Side-chain swaps in a nanobody designed against ferredoxin

The target is a ferredoxin from the TACK group, or possibly one domain of it: MLEKQFNPEMLYNRVVHFYIDKKGFSKDKANKIAQSVVQKEAIRRICKNEECKHFSHDHVRNAETCLVDNCGCNEFTK

The starting nanobody, numbered sequentially like the target, is: QVQLQESGGGLVQPGGSLRLSCAASGSISIFLGMGWYRQTPGNQRELVATIYGDGSTKYADSLKGRFTISRENAENTVYLQMNSLKPEDTAIYYCKYIDMSLSSPVPTYWGQGTQVTVSS

All structures and binding outcomes described here come from computation, not measurement.

The first variant, Ile30Ala/Ile98Leu/Ser103Gln, is predicted to bind more weakly than the starting design, which remains the baseline. These swaps shorten a CDR1 side chain and alter CDR3, but neither design settles into a reliable pose, so no contact explains the difference.

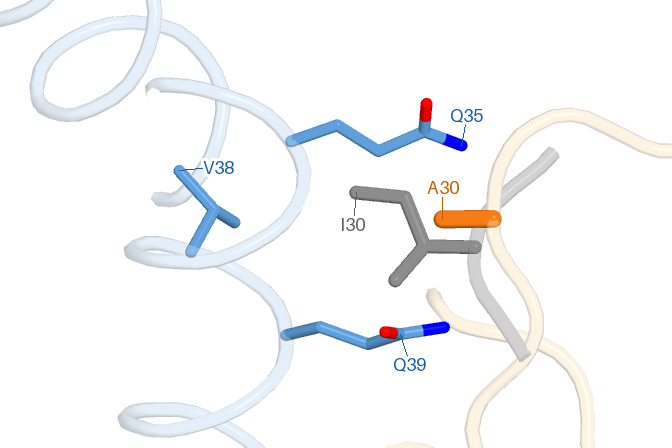
Ile30Ala near target Gln35, Val38 and Gln39, with the old side chain in gray, the new in orange and target residues in blue. Dashes in these pictures mark polar contacts in a single prediction; the text follows the consensus of the predictions, so the two can differ.

Ile30Leu/Leu32Pro/Tyr52Pro is also computed to be unfavorable. Prolines in CDR1 and CDR2 restrict the backbone and remove amide hydrogens, which may strain the loops, although the pose is still too uncertain to tell.

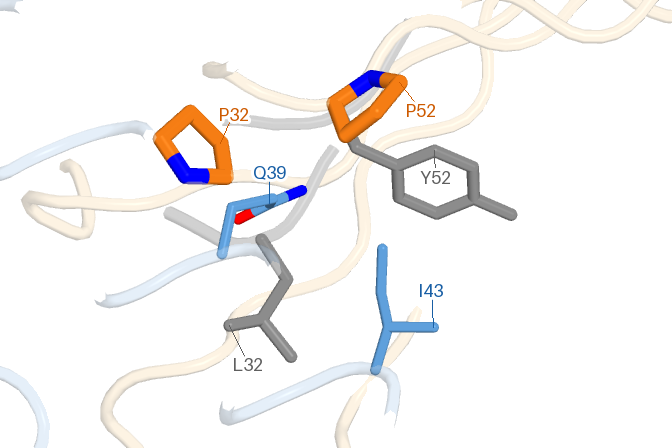
Tyr52Pro and Leu32Pro near target Gln39 and Ile43, with the old binder superimposed on the new pose.

Lys96Arg/Ile98Leu/Ser103Arg, all in CDR3, is predicted to strengthen binding and becomes the baseline. A defined pose now appears. Arg96 hydrogen-bonds to the backbone of target Glu50 and, like Leu98, lies against target Lys53, while Arg103 forms a salt bridge with target Glu9. Arginine's long reach and multiple hydrogen-bond donors plausibly suit both sites, but the swaps share the credit.

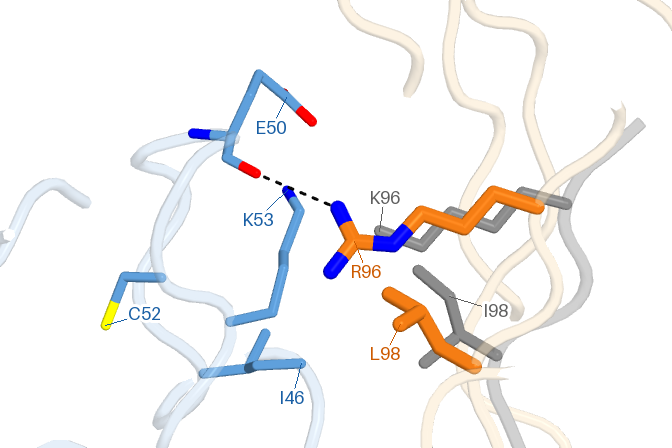
Lys96Arg and Ile98Leu beside target Ile46, Glu50, Cys52 and Lys53.

With Leu32Tyr/Tyr52Asn/Lys58Pro/Leu98Val, the nanobody is less likely to bind, by the model, and its pose becomes uncertain. In the baseline, Leu32 rests on target Gln39, Ala42 and Ile43. Tyr52 covers target Ile43 and Lys48 and hydrogen-bonds to target Lys53, and Lys58 bonds to the backbone of target Lys48. With these supports and Leu98 altered together, no single cause can be assigned.

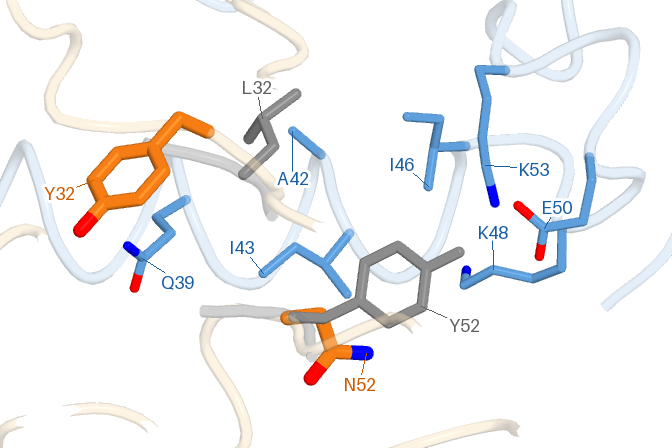
Tyr52Asn and Leu32Tyr superimposed on the earlier pose, near target Ala42, Ile43, Lys48 and Lys53.

Phe31Trp/Gly53Tyr/Lys58Asp/Pro107Arg is predicted to bind much more tightly and is carried forward. Where Gly53 in CDR2 only grazed the target, Tyr53 lies along its helical residues Ser36, Gln39, Lys40 and Ile43, hydrogen-bonding to Ser36 and Gln39. Filling this space is a likely source of the gain. Trp31 keeps the backbone hydrogen bond to target Gln39, and Arg107 makes no lasting contact. Binder Asp58 gives up the bond to target Lys48 and sits near the like charge of target Glu50, a possible cost.

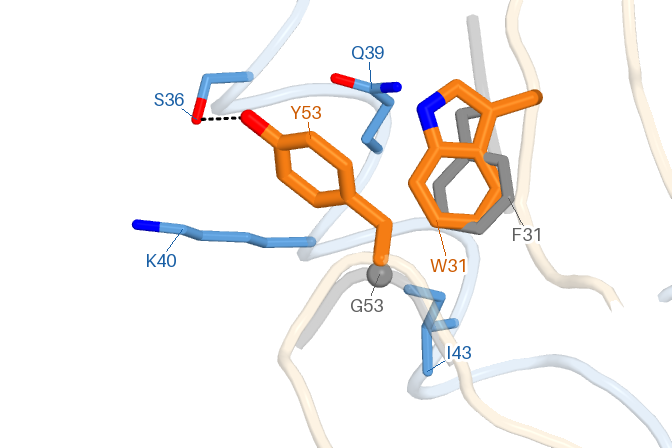
Gly53Tyr and Phe31Trp beside target Ser36, Gln39, Lys40 and Ile43.

Ile30Tyr/Leu102Ile/Val106Tyr is predicted to weaken binding. Tyr30 retains its predecessor's partners, while Ile102 loses target Pro8 but gains a backbone hydrogen bond with target Glu9. Val106 had nestled against target Lys53, His54 and Phe55; Tyr106 instead meets target Phe6, Ala42, Phe55 and His57. The pose shifts, perhaps to accommodate the ring. Binder Asp58 gains a salt bridge to target Lys53, but Leu32 loses target Ile46 and Phe55, and framework Tyr37 loses its hydrogen bond to target Glu50.

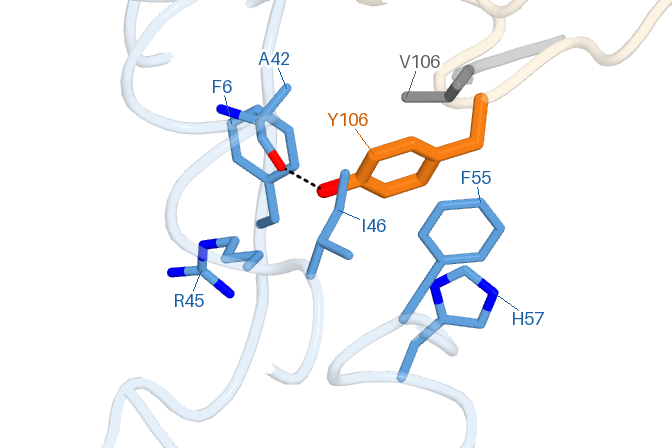
Val106Tyr near target Phe6, Ala42, Phe55 and His57, with the old binder superimposed on the new pose.

Trp31Phe/Tyr53Leu/Pro105Ser is computed to be favorable and gives the next baseline. Ser105 hydrogen-bonds to target Asp58, which the proline only brushed, and Phe31 preserves the backbone bond to target Gln39. Yet Leu53 retains only packing against that glutamine, and Leu98 leaves target Lys53. The new bond may help, but the contacts do not fully explain the gain.

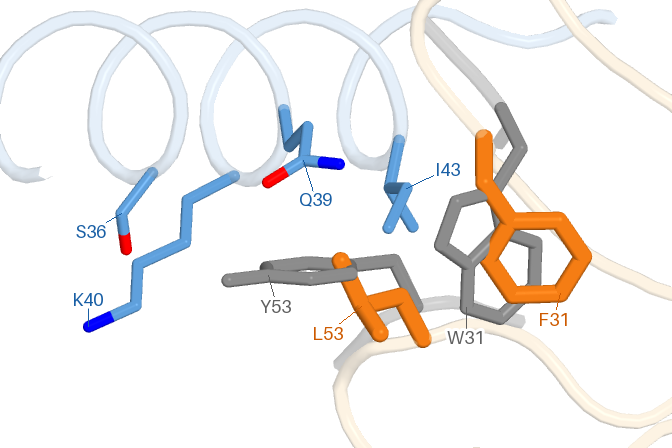
Tyr53Leu and Trp31Phe beside target Ser36, Gln39, Lys40 and Ile43.

Phe31Leu/Arg103Tyr/Val106His is much less likely to bind, by the model, and has no dependable pose. Tyrosine cannot reproduce the salt bridge from Arg103 to target Glu9. Histidine also brings a polar ring to where Val106 fitted among target Ile46, Lys53, His54 and Phe55. Either could matter, as could the CDR1 swap.

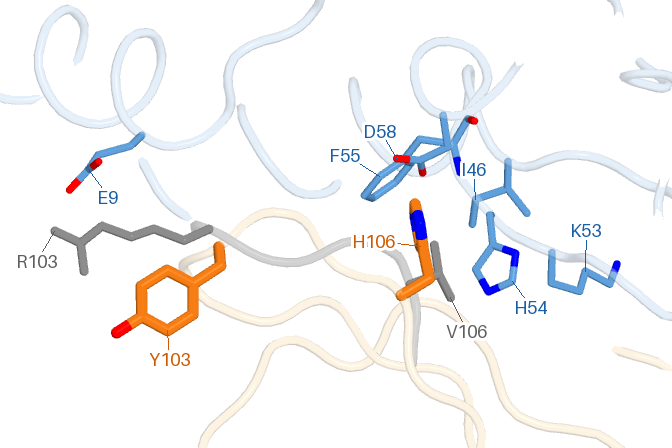
Val106His and Arg103Tyr superimposed on the earlier pose, near target Glu9, Ile46, His54 and Phe55.

Phe31Trp/Tyr52His/Arg96Lys/Met100Tyr is predicted to weaken binding sharply, again leaving the pose unresolved. Trp31 was tolerated earlier, so suspicion falls on the other swaps. His52 is shorter than the tyrosine that reached target Lys53, and Lys96 keeps arginine's charge without its hydrogen-bonding geometry. Tyr100 brings a hydroxyl to the nonpolar patch of target Pro8, Val38 and Phe55 that methionine occupied.

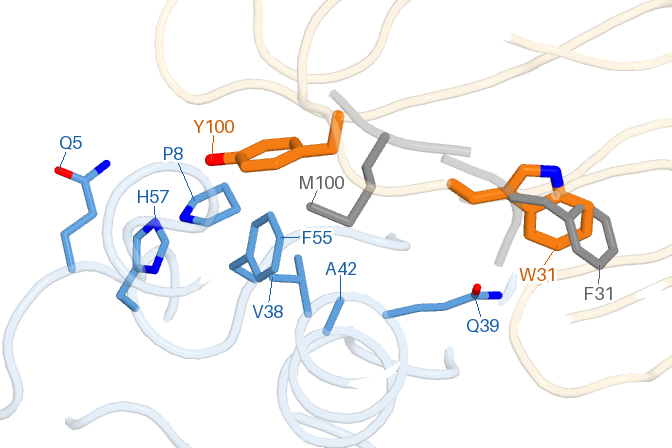
Met100Tyr and Phe31Trp near target Pro8, Val38, Gln39 and Phe55.

For Leu53Gly/Asp58Arg/Arg103Thr, the prediction is weaker binding. Arg58 removes the like-charge pairing with target Glu50 and hydrogen-bonds to the backbone of target Lys48. However, Gly53 gives up most of the contact with target Gln39, Thr103 loses the salt bridge, and Arg96 loses its bond to the target backbone. These losses appear to outweigh any local repair.

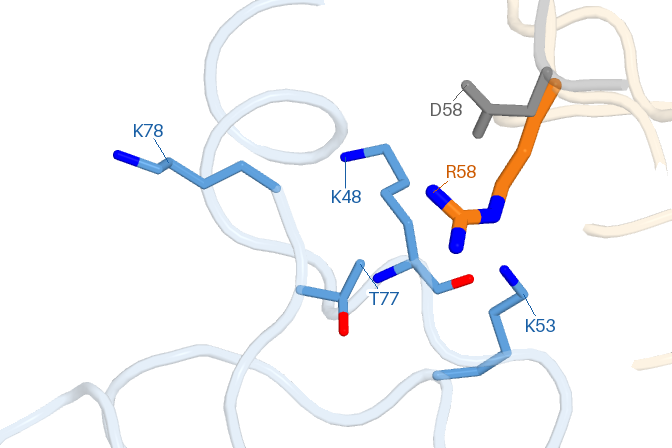
Asp58Arg with target Lys48, Lys53, Thr77 and Lys78.

Tyr52Phe/Ser104Thr/Val106Pro is computed to be strongly unfavorable. Lacking the hydroxyl, Phe52 cannot hydrogen-bond to target Lys53, and both it and Pro106 lose touch with target Ile46. Thr104 stays as peripheral as the serine was. Conservative-looking swaps thus seem costly when they remove a polar anchor and its neighboring packing.

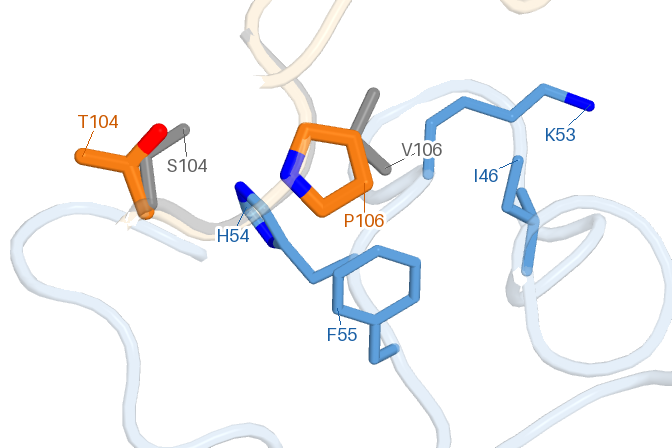
Val106Pro and Ser104Thr beside target Ile46, Lys53, His54 and Phe55.

Met100Phe/Arg103Val/Val106Ala is predicted to bind more weakly. Phe100 keeps methionine's partners and adds target Ala42, and Arg96 gains a salt bridge with target Glu50. Against this, Val103 cannot pair with the charge of target Glu9, and Ala106 retains only target Phe55. The two shortened side chains probably account for the decline.

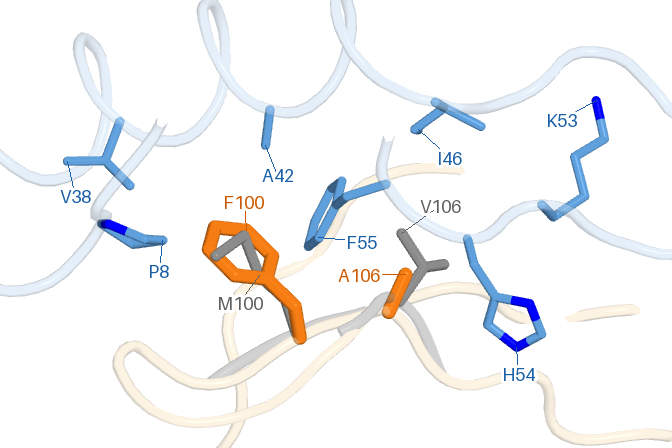
Met100Phe and Val106Ala near target Pro8, Val38, Ala42, Ile46 and Phe55.

By the model, Phe31Gln/Tyr52Phe/Ser104Val is far less likely to bind. Gln31 keeps the backbone bond to target Gln39, but Phe52 again lacks the bond to target Lys53, and Val104 has no stable partner. Arg96 and Ser105 also lose their hydrogen bonds to the target. A second large decline involving Phe52 points to the tyrosine hydroxyl, though both variants also alter position 104.

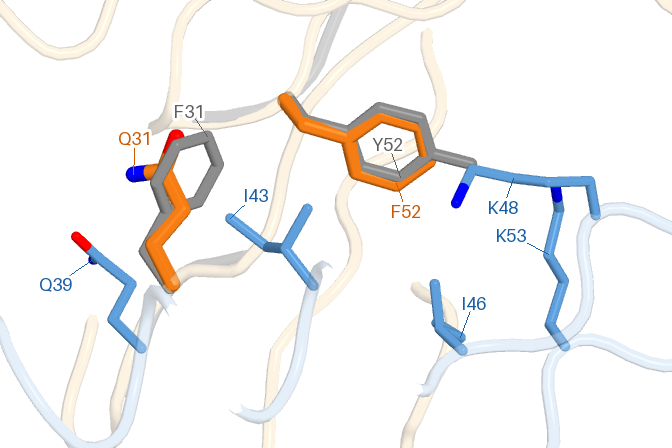
Tyr52Phe and Phe31Gln near target Gln39, Ile43, Ile46, Lys48 and Lys53.

Phe31Gln/Leu32Phe/Tyr52Asn is predicted to weaken binding greatly, and no reliable pose remains. Leu32 and Tyr52 had both leaned on target Ile46. Phenylalanine may crowd that site, while asparagine is probably too short and polar to replace the tyrosine ring.

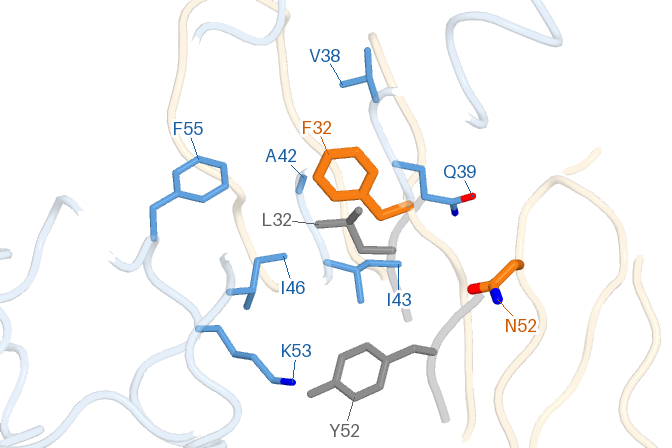
Leu32Phe and Tyr52Asn near target Ala42, Ile43, Ile46 and Lys53.

Leu53Tyr/Met100Phe/Ser105Pro is predicted to bind more tightly and becomes the baseline. Tyr53 restores the hydrogen bonds to target Ser36 and Gln39 and the packing on target Ile43. Phe100 again extends to target Ala42, this time with Arg103 and Val106 intact. Pro105 exchanges the bond to target Asp58 for contact with target Val68. Because the opposite swaps at 53 and 105 also belonged to a favorable variant, their value may depend on the surrounding residues.

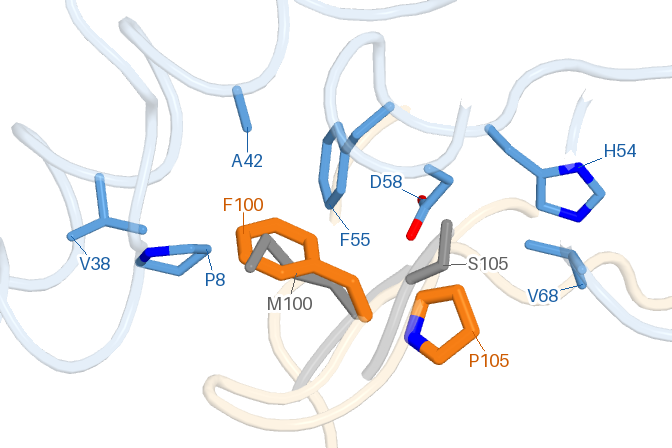
Met100Phe and Ser105Pro near target Pro8, Val38, Ala42, Phe55, Asp58 and Val68.

Ile30Met/Tyr53Asp/Arg96Lys/Arg103Val is computed to be highly unfavorable, with no well-defined pose. It replaces the isoleucine that rested on target Gln35 and Gln39, puts a short acid where a ring lay on the target helix, and removes both arginines that bonded to the target. The effects probably compound.

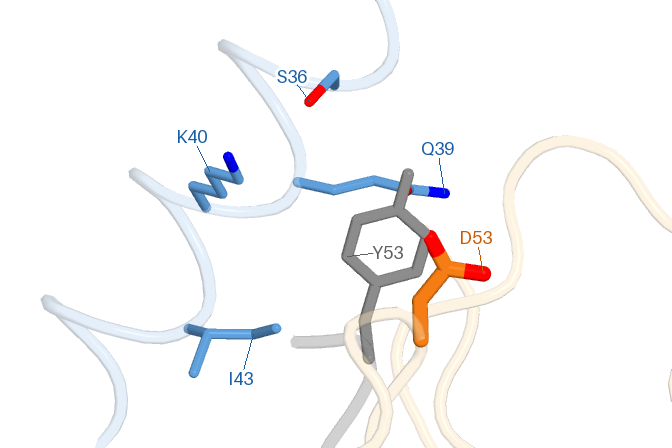
Tyr53Asp beside target Ser36, Gln39, Lys40 and Ile43.

The best design overall is therefore the Leu53Tyr/Met100Phe/Ser105Pro variant, which differs from the start by Gly53Tyr/Lys58Asp/Lys96Arg/Ile98Leu/Met100Phe/Ser103Arg/Pro107Arg. It is predicted to bind much more tightly than the start, though its interface is modelled with only moderate confidence. Its sequence is: QVQLQESGGGLVQPGGSLRLSCAASGSISIFLGMGWYRQTPGNQRELVATIYYDGSTDYADSLKGRFTISRENAENTVYLQMNSLKPEDTAIYYCRYLDFSLRSPVRTYWGQGTQVTVSS

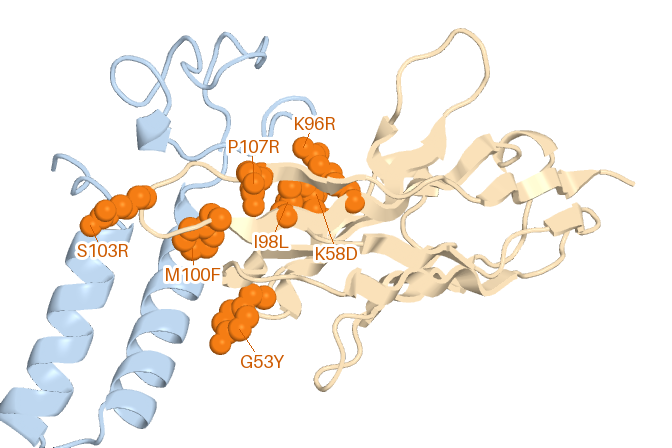
The final complex, with the target in pale blue, the binder in pale orange and side chains that differ from the start as orange spheres.

The predictions favor a binder that covers the target's nonpolar patches and secures their edges with polar bonds. On the target helix spanning Gln35 to Ile43 and the following loop, this means Leu32 for packing and Tyr52, whose ring covers target Ile43 and Ile46 while its hydroxyl can reach target Lys53. Binder position 53 accepts leucine or tyrosine, the latter adding bonds to target Ser36 and Gln39. In CDR3, the predictions favor Arg96 at the backbone of target Glu50, Arg103 opposite target Glu9, phenylalanine or methionine at 100, and a compact valine at 106 against target Phe55.

The swaps to avoid, although none is tested alone, are those that replace Tyr52 or either anchoring arginine, put a ring at 32, leave 53 as glycine or make it acidic, or change the size or polarity of Val106. In these predictions, new contacts elsewhere do not make up for such losses.